The target is a bacterial DUF4240 domain-containing protein.

Target sequence: MELADFWAIIQAVHDRSAGEMEAKCDRLQAVLAGLSVEEAIAFSQHFDALMDRAYHWPLWGAAYLLQGGCSDDAFSDFRASLISRGQQAYETALADPDAIDTSNFDEEVWFYEGFQYAVTDGVEAAVGFNPPRAQPHPSQPSGEEWQEDQLDQLLPRLAAAF

Starting minibinder sequence: SEEEEAEARERFIELLFEFADLRLELLELAERDGVGEEVKEKMKAAGRPGNLIKFFRNAPAKNPKKRDKIADRMEETLEEMQ

Predicted structure:
Amino acid sequence: MELADFWAIIQAVHDRSAGEMEAKCDRLQAVLAGLSVEEAIAFSQHFDALMDRAYHWPLWGAAYLLQGGCSDDAFSDFRASLISRGQQAYETALADPDAIDTSNFDEEVWFYEGFQYAVTDGVEAAVGFNPPRAQPHPSQPSGEEWQEDQLDQLLPRLAAAF
Amino acid sequence: SEEEEAEARERFIELLFEFADLRLELLELAERDGVGEEVKEKMKAAGRPGNLIKFFRNAPAKNPKKRDKIADRMEETLEEMQ
């Protein structure tokens, strides 16, 4: 399974779920059940790699402003929920977190805990075990670390809106 | 070619989502037949998709003809994805 196949699955699940996260998680798991063992392992590793790439200080700053504070666990929920919205949402948010379109912001959707578990549970059901990660967890986020009092200057559009 | 890869991907996604829709439909029938929790438990312990289809065919059903048509289509989608 190529990364393009991963994103095609994510996009199709997103498009068919009408913005409802429980439906999105249920449909993802039904789709993963049709994958071969090798495909399900590759899916898991693409998801892990995208989660690791999104472990990024400027993106965390955006999540911090949107939620009014953001723990590491809340940032995991945010990153998984961002992946669930498709490649374009993911890539544009990472390229410029201050330019994230918040017109449809919904904290329960954008910080949804259930999506990363839907991936883990669906892959485990298809494979019979939790697959190993292809790469170790990053020890710290990429990009330049911020202090809380810098976020208004670093992310002025989001700071003005939230 | 890139065109052939894109067409193969579109067909794979189409079949995969048809399989998923059919699987959800079979689960809905099982719930109406009063065996939904047993089916959900076996789905969590799932192995290969072919084993799941075999389980559905052997489960009690109020409408076995409808269940078997859905299972037949699920098998066809798996064969084509291979």

All structures and outcomes here come from computational prediction, and none has been confirmed by experiment.

The first design makes the binder replacement K62D, which is predicted to be neutral. Position 62 lies in a loop where neither lysine nor aspartate keeps a steady contact with the target, which probably explains why reversing the charge matters so little. The starting sequence remains the running best.

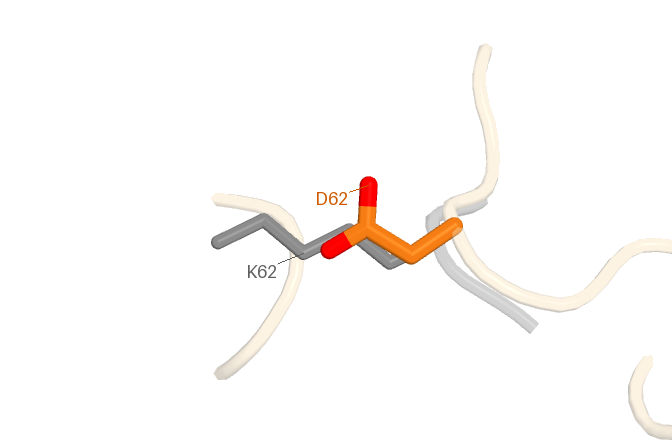
Close-up of K62D, with the old side chain in gray and the new one in orange; target residues, blue in these close-ups, are too distant to appear here. Throughout, dashed lines are the polar contacts of just the one model drawn; some don't hold up in repeat predictions, and the text doesn't count them.

F17M brings a large predicted gain. On the binder's first helix, F17 rests against target A12, V13, R16, R27 and V31, and methionine keeps all of these except R27. Since it adds no partner, the benefit may lie in fit: a flexible, nonpolar chain could settle between these helical residues more easily than a rigid ring. This design becomes the running best, and M17 is carried forward.

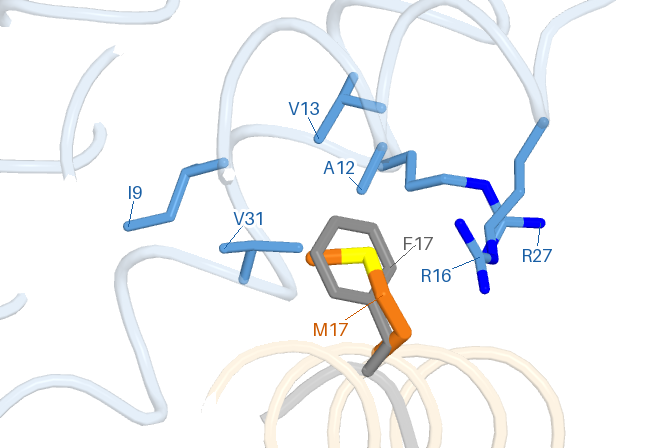
F17M, shown with target I9, A12, V13, R16, R27 and V31.

On that background, F19L underperforms in silico. The ring of F19, also on the first helix, covers target A33 and G34, whereas leucine only grazes G34. Such small residues leave a shallow surface that a broad ring may cover better. New hydrogen bonds from binder R48 to the target backbone at L35 and A126 do not make up the difference.

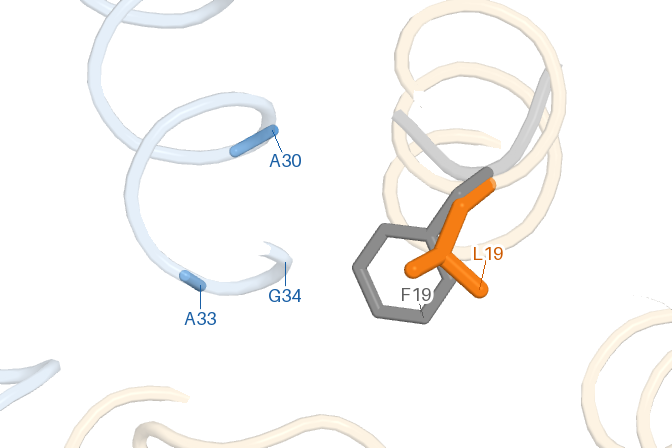
F19L beside target A30, A33 and G34.

L16E is predicted to be strongly deleterious. From the middle of the first helix, L16 reaches a nonpolar patch formed by target I9, V31, G34 and L35. Glutamate retains only L35 and sits near target E39, so lost hydrophobic packing and repulsion between like charges are both plausible causes.

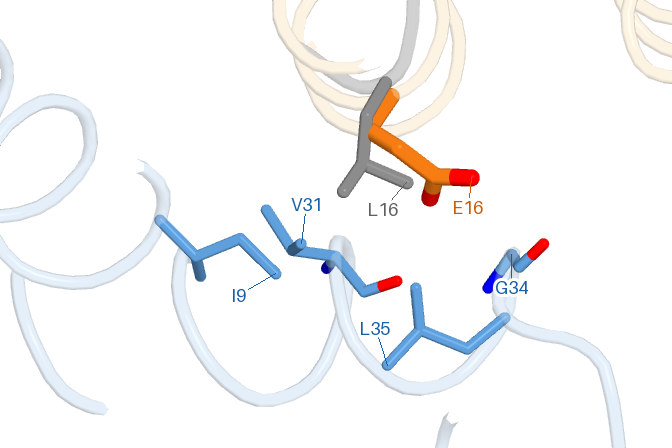
L16E among target I9, V31, G34 and L35.

The design L24K+P49A gives a large predicted loss. L24, on the first helix, lies against target R27 and A30, while P49, on the third, just brushes target A33. Neither new residue holds a steady contact, and the binder shifts, with its R57 forming salt bridges to target D5 and E39. Lysine may be a poor neighbor for the positive target R27, but the effects of the two replacements cannot be separated.

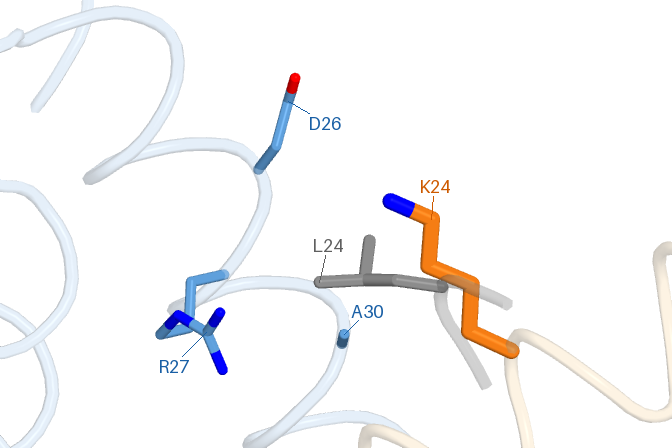
The L24K replacement with target D26, R27 and A30.

With F12Y, the design underperforms the running best in silico. F12, on the first helix, nestles against target L35 and E39. Tyrosine exchanges that packing for a hydrogen bond to E39, and binder R9 loses touch with target A8. The hydroxyl's bond, which must compete with water, seems to be worth less than the packing it displaces.

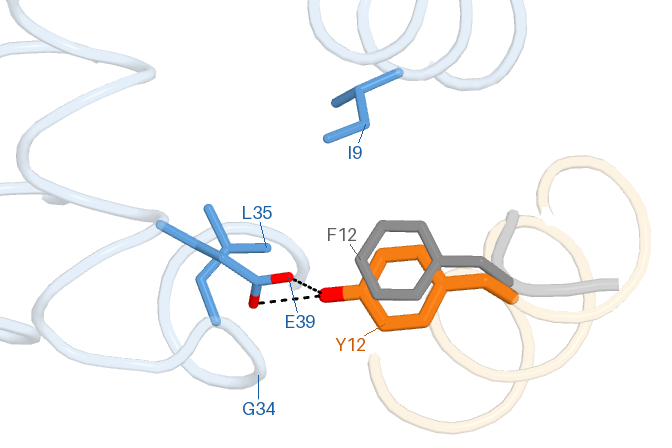
F12Y near target I9, G34, L35 and E39.

A predicted loss also follows F19N+G47S. The small, polar asparagine gives up the ring's coverage of target A33 and G34 and only skims G34, while binder loop position 47 stays in marginal contact with target A125. The resemblance to F19L points to the missing ring, although serine may contribute.

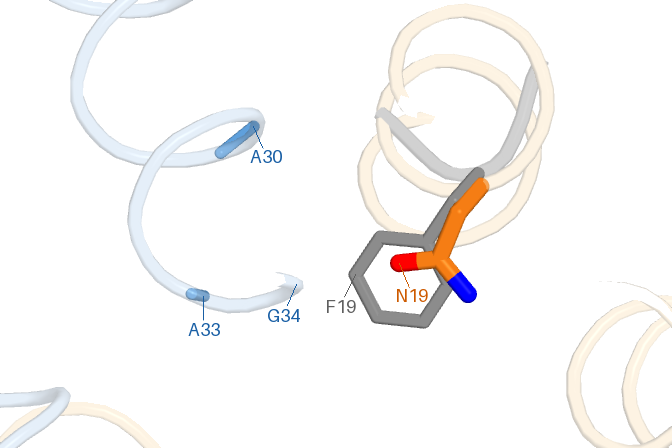
The F19N replacement with target A30, A33 and G34.

I13E+L24A is predicted to be severely deleterious. Both positions are on the first helix, where I13 touches target A8 and I9 and L24 touches target R27 and A30. The altered binder cannot be placed reliably on the target, so there are no new contacts to interpret. A charge facing nonpolar residues, a shortened side chain at 24, or both could be responsible.

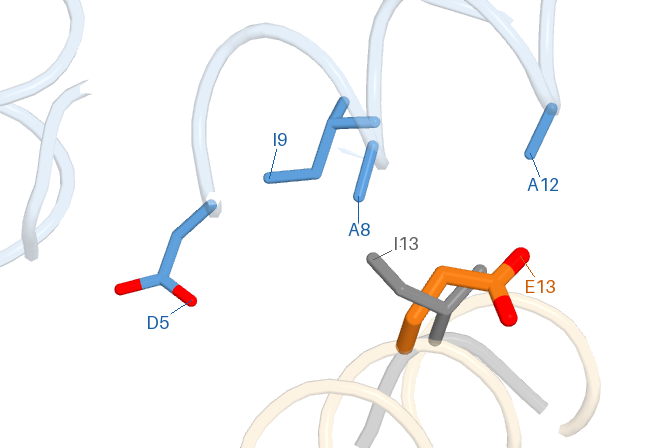
The I13E replacement with target D5, A8, I9 and A12.

The design I13M+L16V underperforms by a wide margin in silico. Methionine preserves the contacts of I13 with target A8 and I9, but valine reaches only target V31, giving up I9, G34 and L35. Binder R9 also loses its packing against target A4, D5 and A8. The shorter side chain at 16 is the likelier cause, though this pair alone cannot establish that.

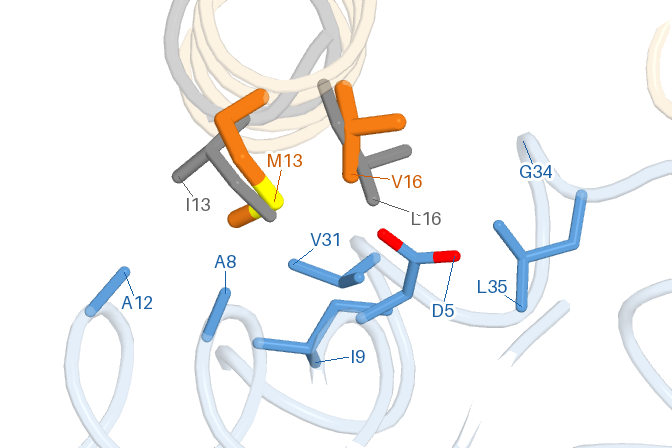
I13M+L16V with target D5, A8, I9, A12, V31, G34 and L35.

R23W leaves the prediction essentially unchanged. At this first-helix position, arginine and tryptophan both lie against target A30 and A33, which suggests that the contact does not depend on charge. Added contacts from binder L24 to target D26 and binder L78 to target G34 bring no clear benefit, and R23 is retained.

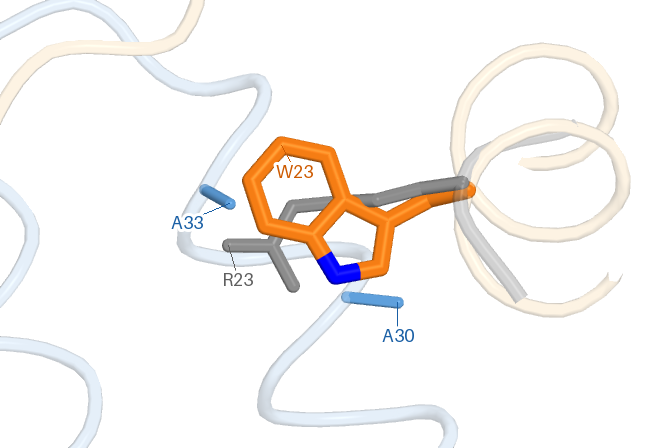
R23W alongside target A30 and A33.

On its own, L16V produces a large predicted loss. Valine still meets target V31 and L35 but misses I9 and G34, and binder F19 slips off target A33. Nonpolar character is apparently not enough without leucine's reach, and valine's weaker preference for helices may add to the cost. This replacement could account for the I13M+L16V result. The running best still carries only F17M.

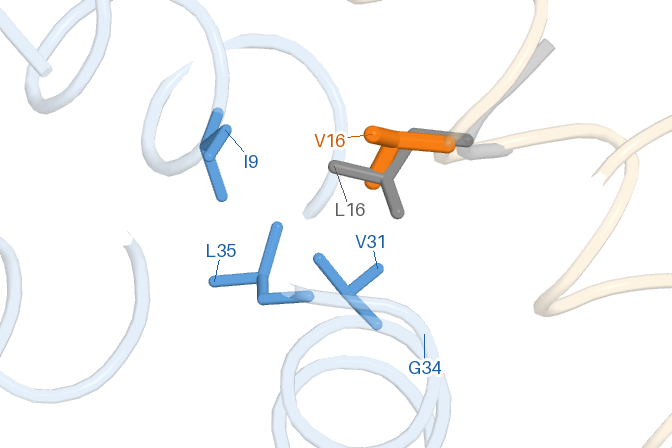
L16V with target I9, V31, G34 and L35.

L24M+V35I outperforms the running best in silico. Methionine meets the same target residues as leucine, R27 and A30, and position 35, on the binder's second helix, has no lasting target contact before or after. The contacts do not explain the gain, and neither replacement can be credited alone. Both join F17M in the new running best.

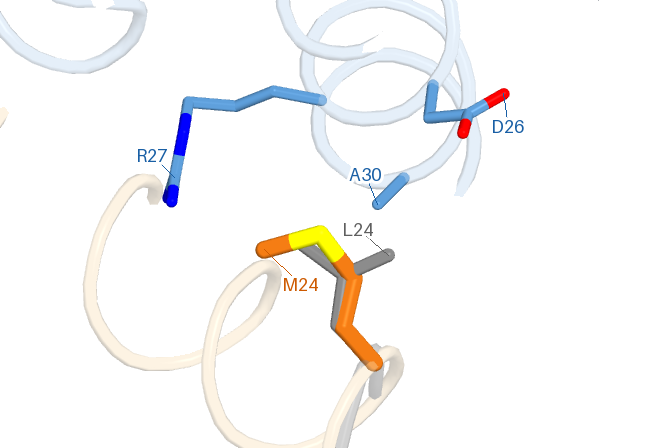
The L24M replacement with target D26, R27 and A30.

A20Y is predicted to be highly deleterious. The methyl group of A20, on the first helix, tucks against target A30 and V31, and with tyrosine there the prediction finds no dependable arrangement of the two proteins. The helices probably approach too closely here to admit a large ring.

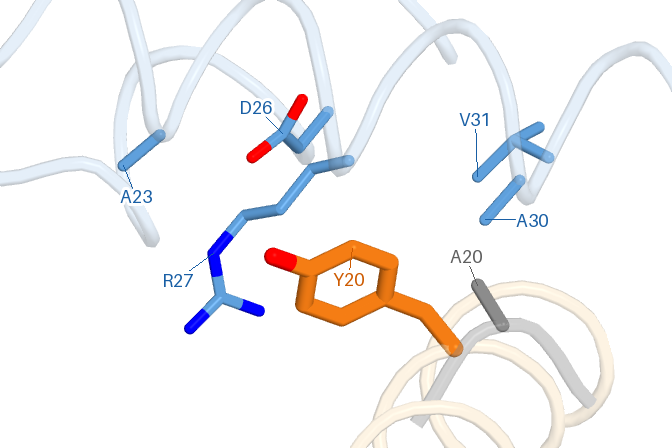
A20Y with target A23, D26, R27, A30 and V31.

The replacement R9Q is predicted to be neutral. R9, early in the first helix, lies along target A4, D5 and A8 and forms a salt bridge with D5. Glutamine keeps the A8 contact and makes hydrogen bonds to D5 and the backbone of A4. One set of polar interactions appears to stand in for the other, and the running best keeps R9.

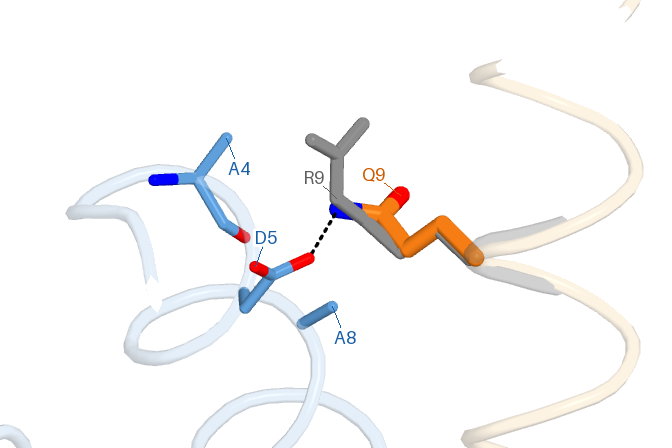
R9Q next to target A4, D5 and A8.

For F12H+L16I, the predicted loss is large. Histidine, like tyrosine earlier, trades packing against target L35 and E39 for a hydrogen bond to E39. Isoleucine, like valine, touches target V31 and L35 but misses I9 and G34, suggesting that shape matters even at equal size. The backbone hydrogen bond between binder G47 and target A125 also disappears. Each replacement's share of the loss is unresolved.

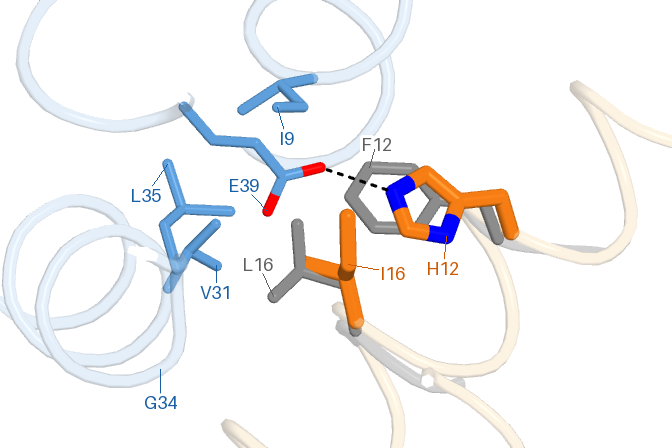
F12H+L16I with target I9, V31, G34, L35 and E39.

M17E underperforms in silico. In the running best, M17 contacts target A12, R16 and V31. Glutamate keeps A12 and gains a backbone-mediated hydrogen bond with target R27, while binder D21 adds a salt bridge to target R16. These polar additions apparently do not repay the lost packing, so M17 stays.

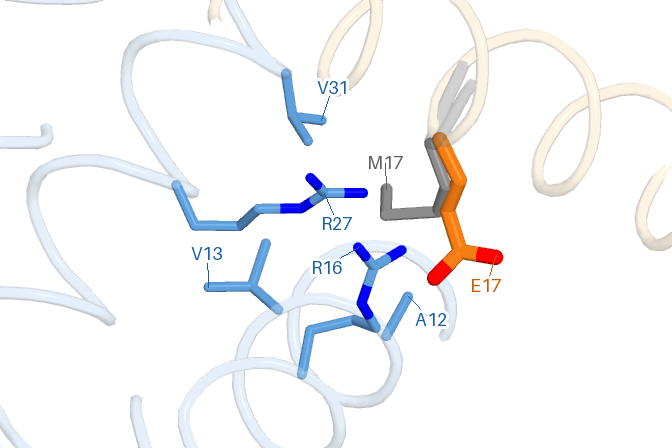
M17E with target A12, V13, R16, R27 and V31.

The best design overall is F17M+L24M+V35I, a large predicted gain over the start, with a confidently modelled interface.

Final sequence: SEEEEAEARERFIELLMEFADLRMELLELAERDGIGEEVKEKMKAAGRPGNLIKFFRNAPAKNPKKRDKIADRMEETLEEMQ

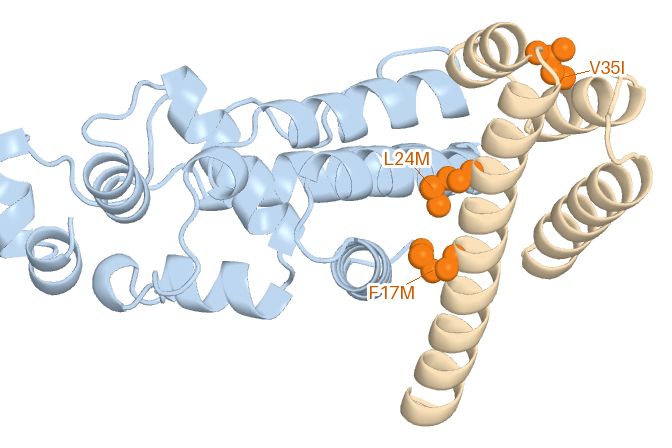
The whole final complex, with the target in pale blue, the binder in pale orange and the side chains changed by F17M+L24M+V35I as orange spheres.

Against this target, the predictions favor a helix that lays a closely fitted, mostly nonpolar face across target A8, I9, A12, A30, V31 and A33 to L35. At its center, binder position 16 prefers leucine to shorter, beta-branched or acidic side chains, and position 17 prefers methionine to phenylalanine or glutamate. Phenylalanine is favored at binder positions 12 and 19, and a small alanine at 20. Nonpolar residues also appear to suit 13 and 24, although that evidence comes from paired replacements, including the gain that M24 shares with I35.

Toward the edges, the binder tolerates glutamine at 9 and tryptophan at 23. Its D21 forms a salt bridge with target R27 and its G47 a backbone hydrogen bond with target A125, though neither is tested in isolation. The predictions argue against putting charges on the nonpolar face, adding bulk at 20, or giving up close packing for an extra hydrogen bond.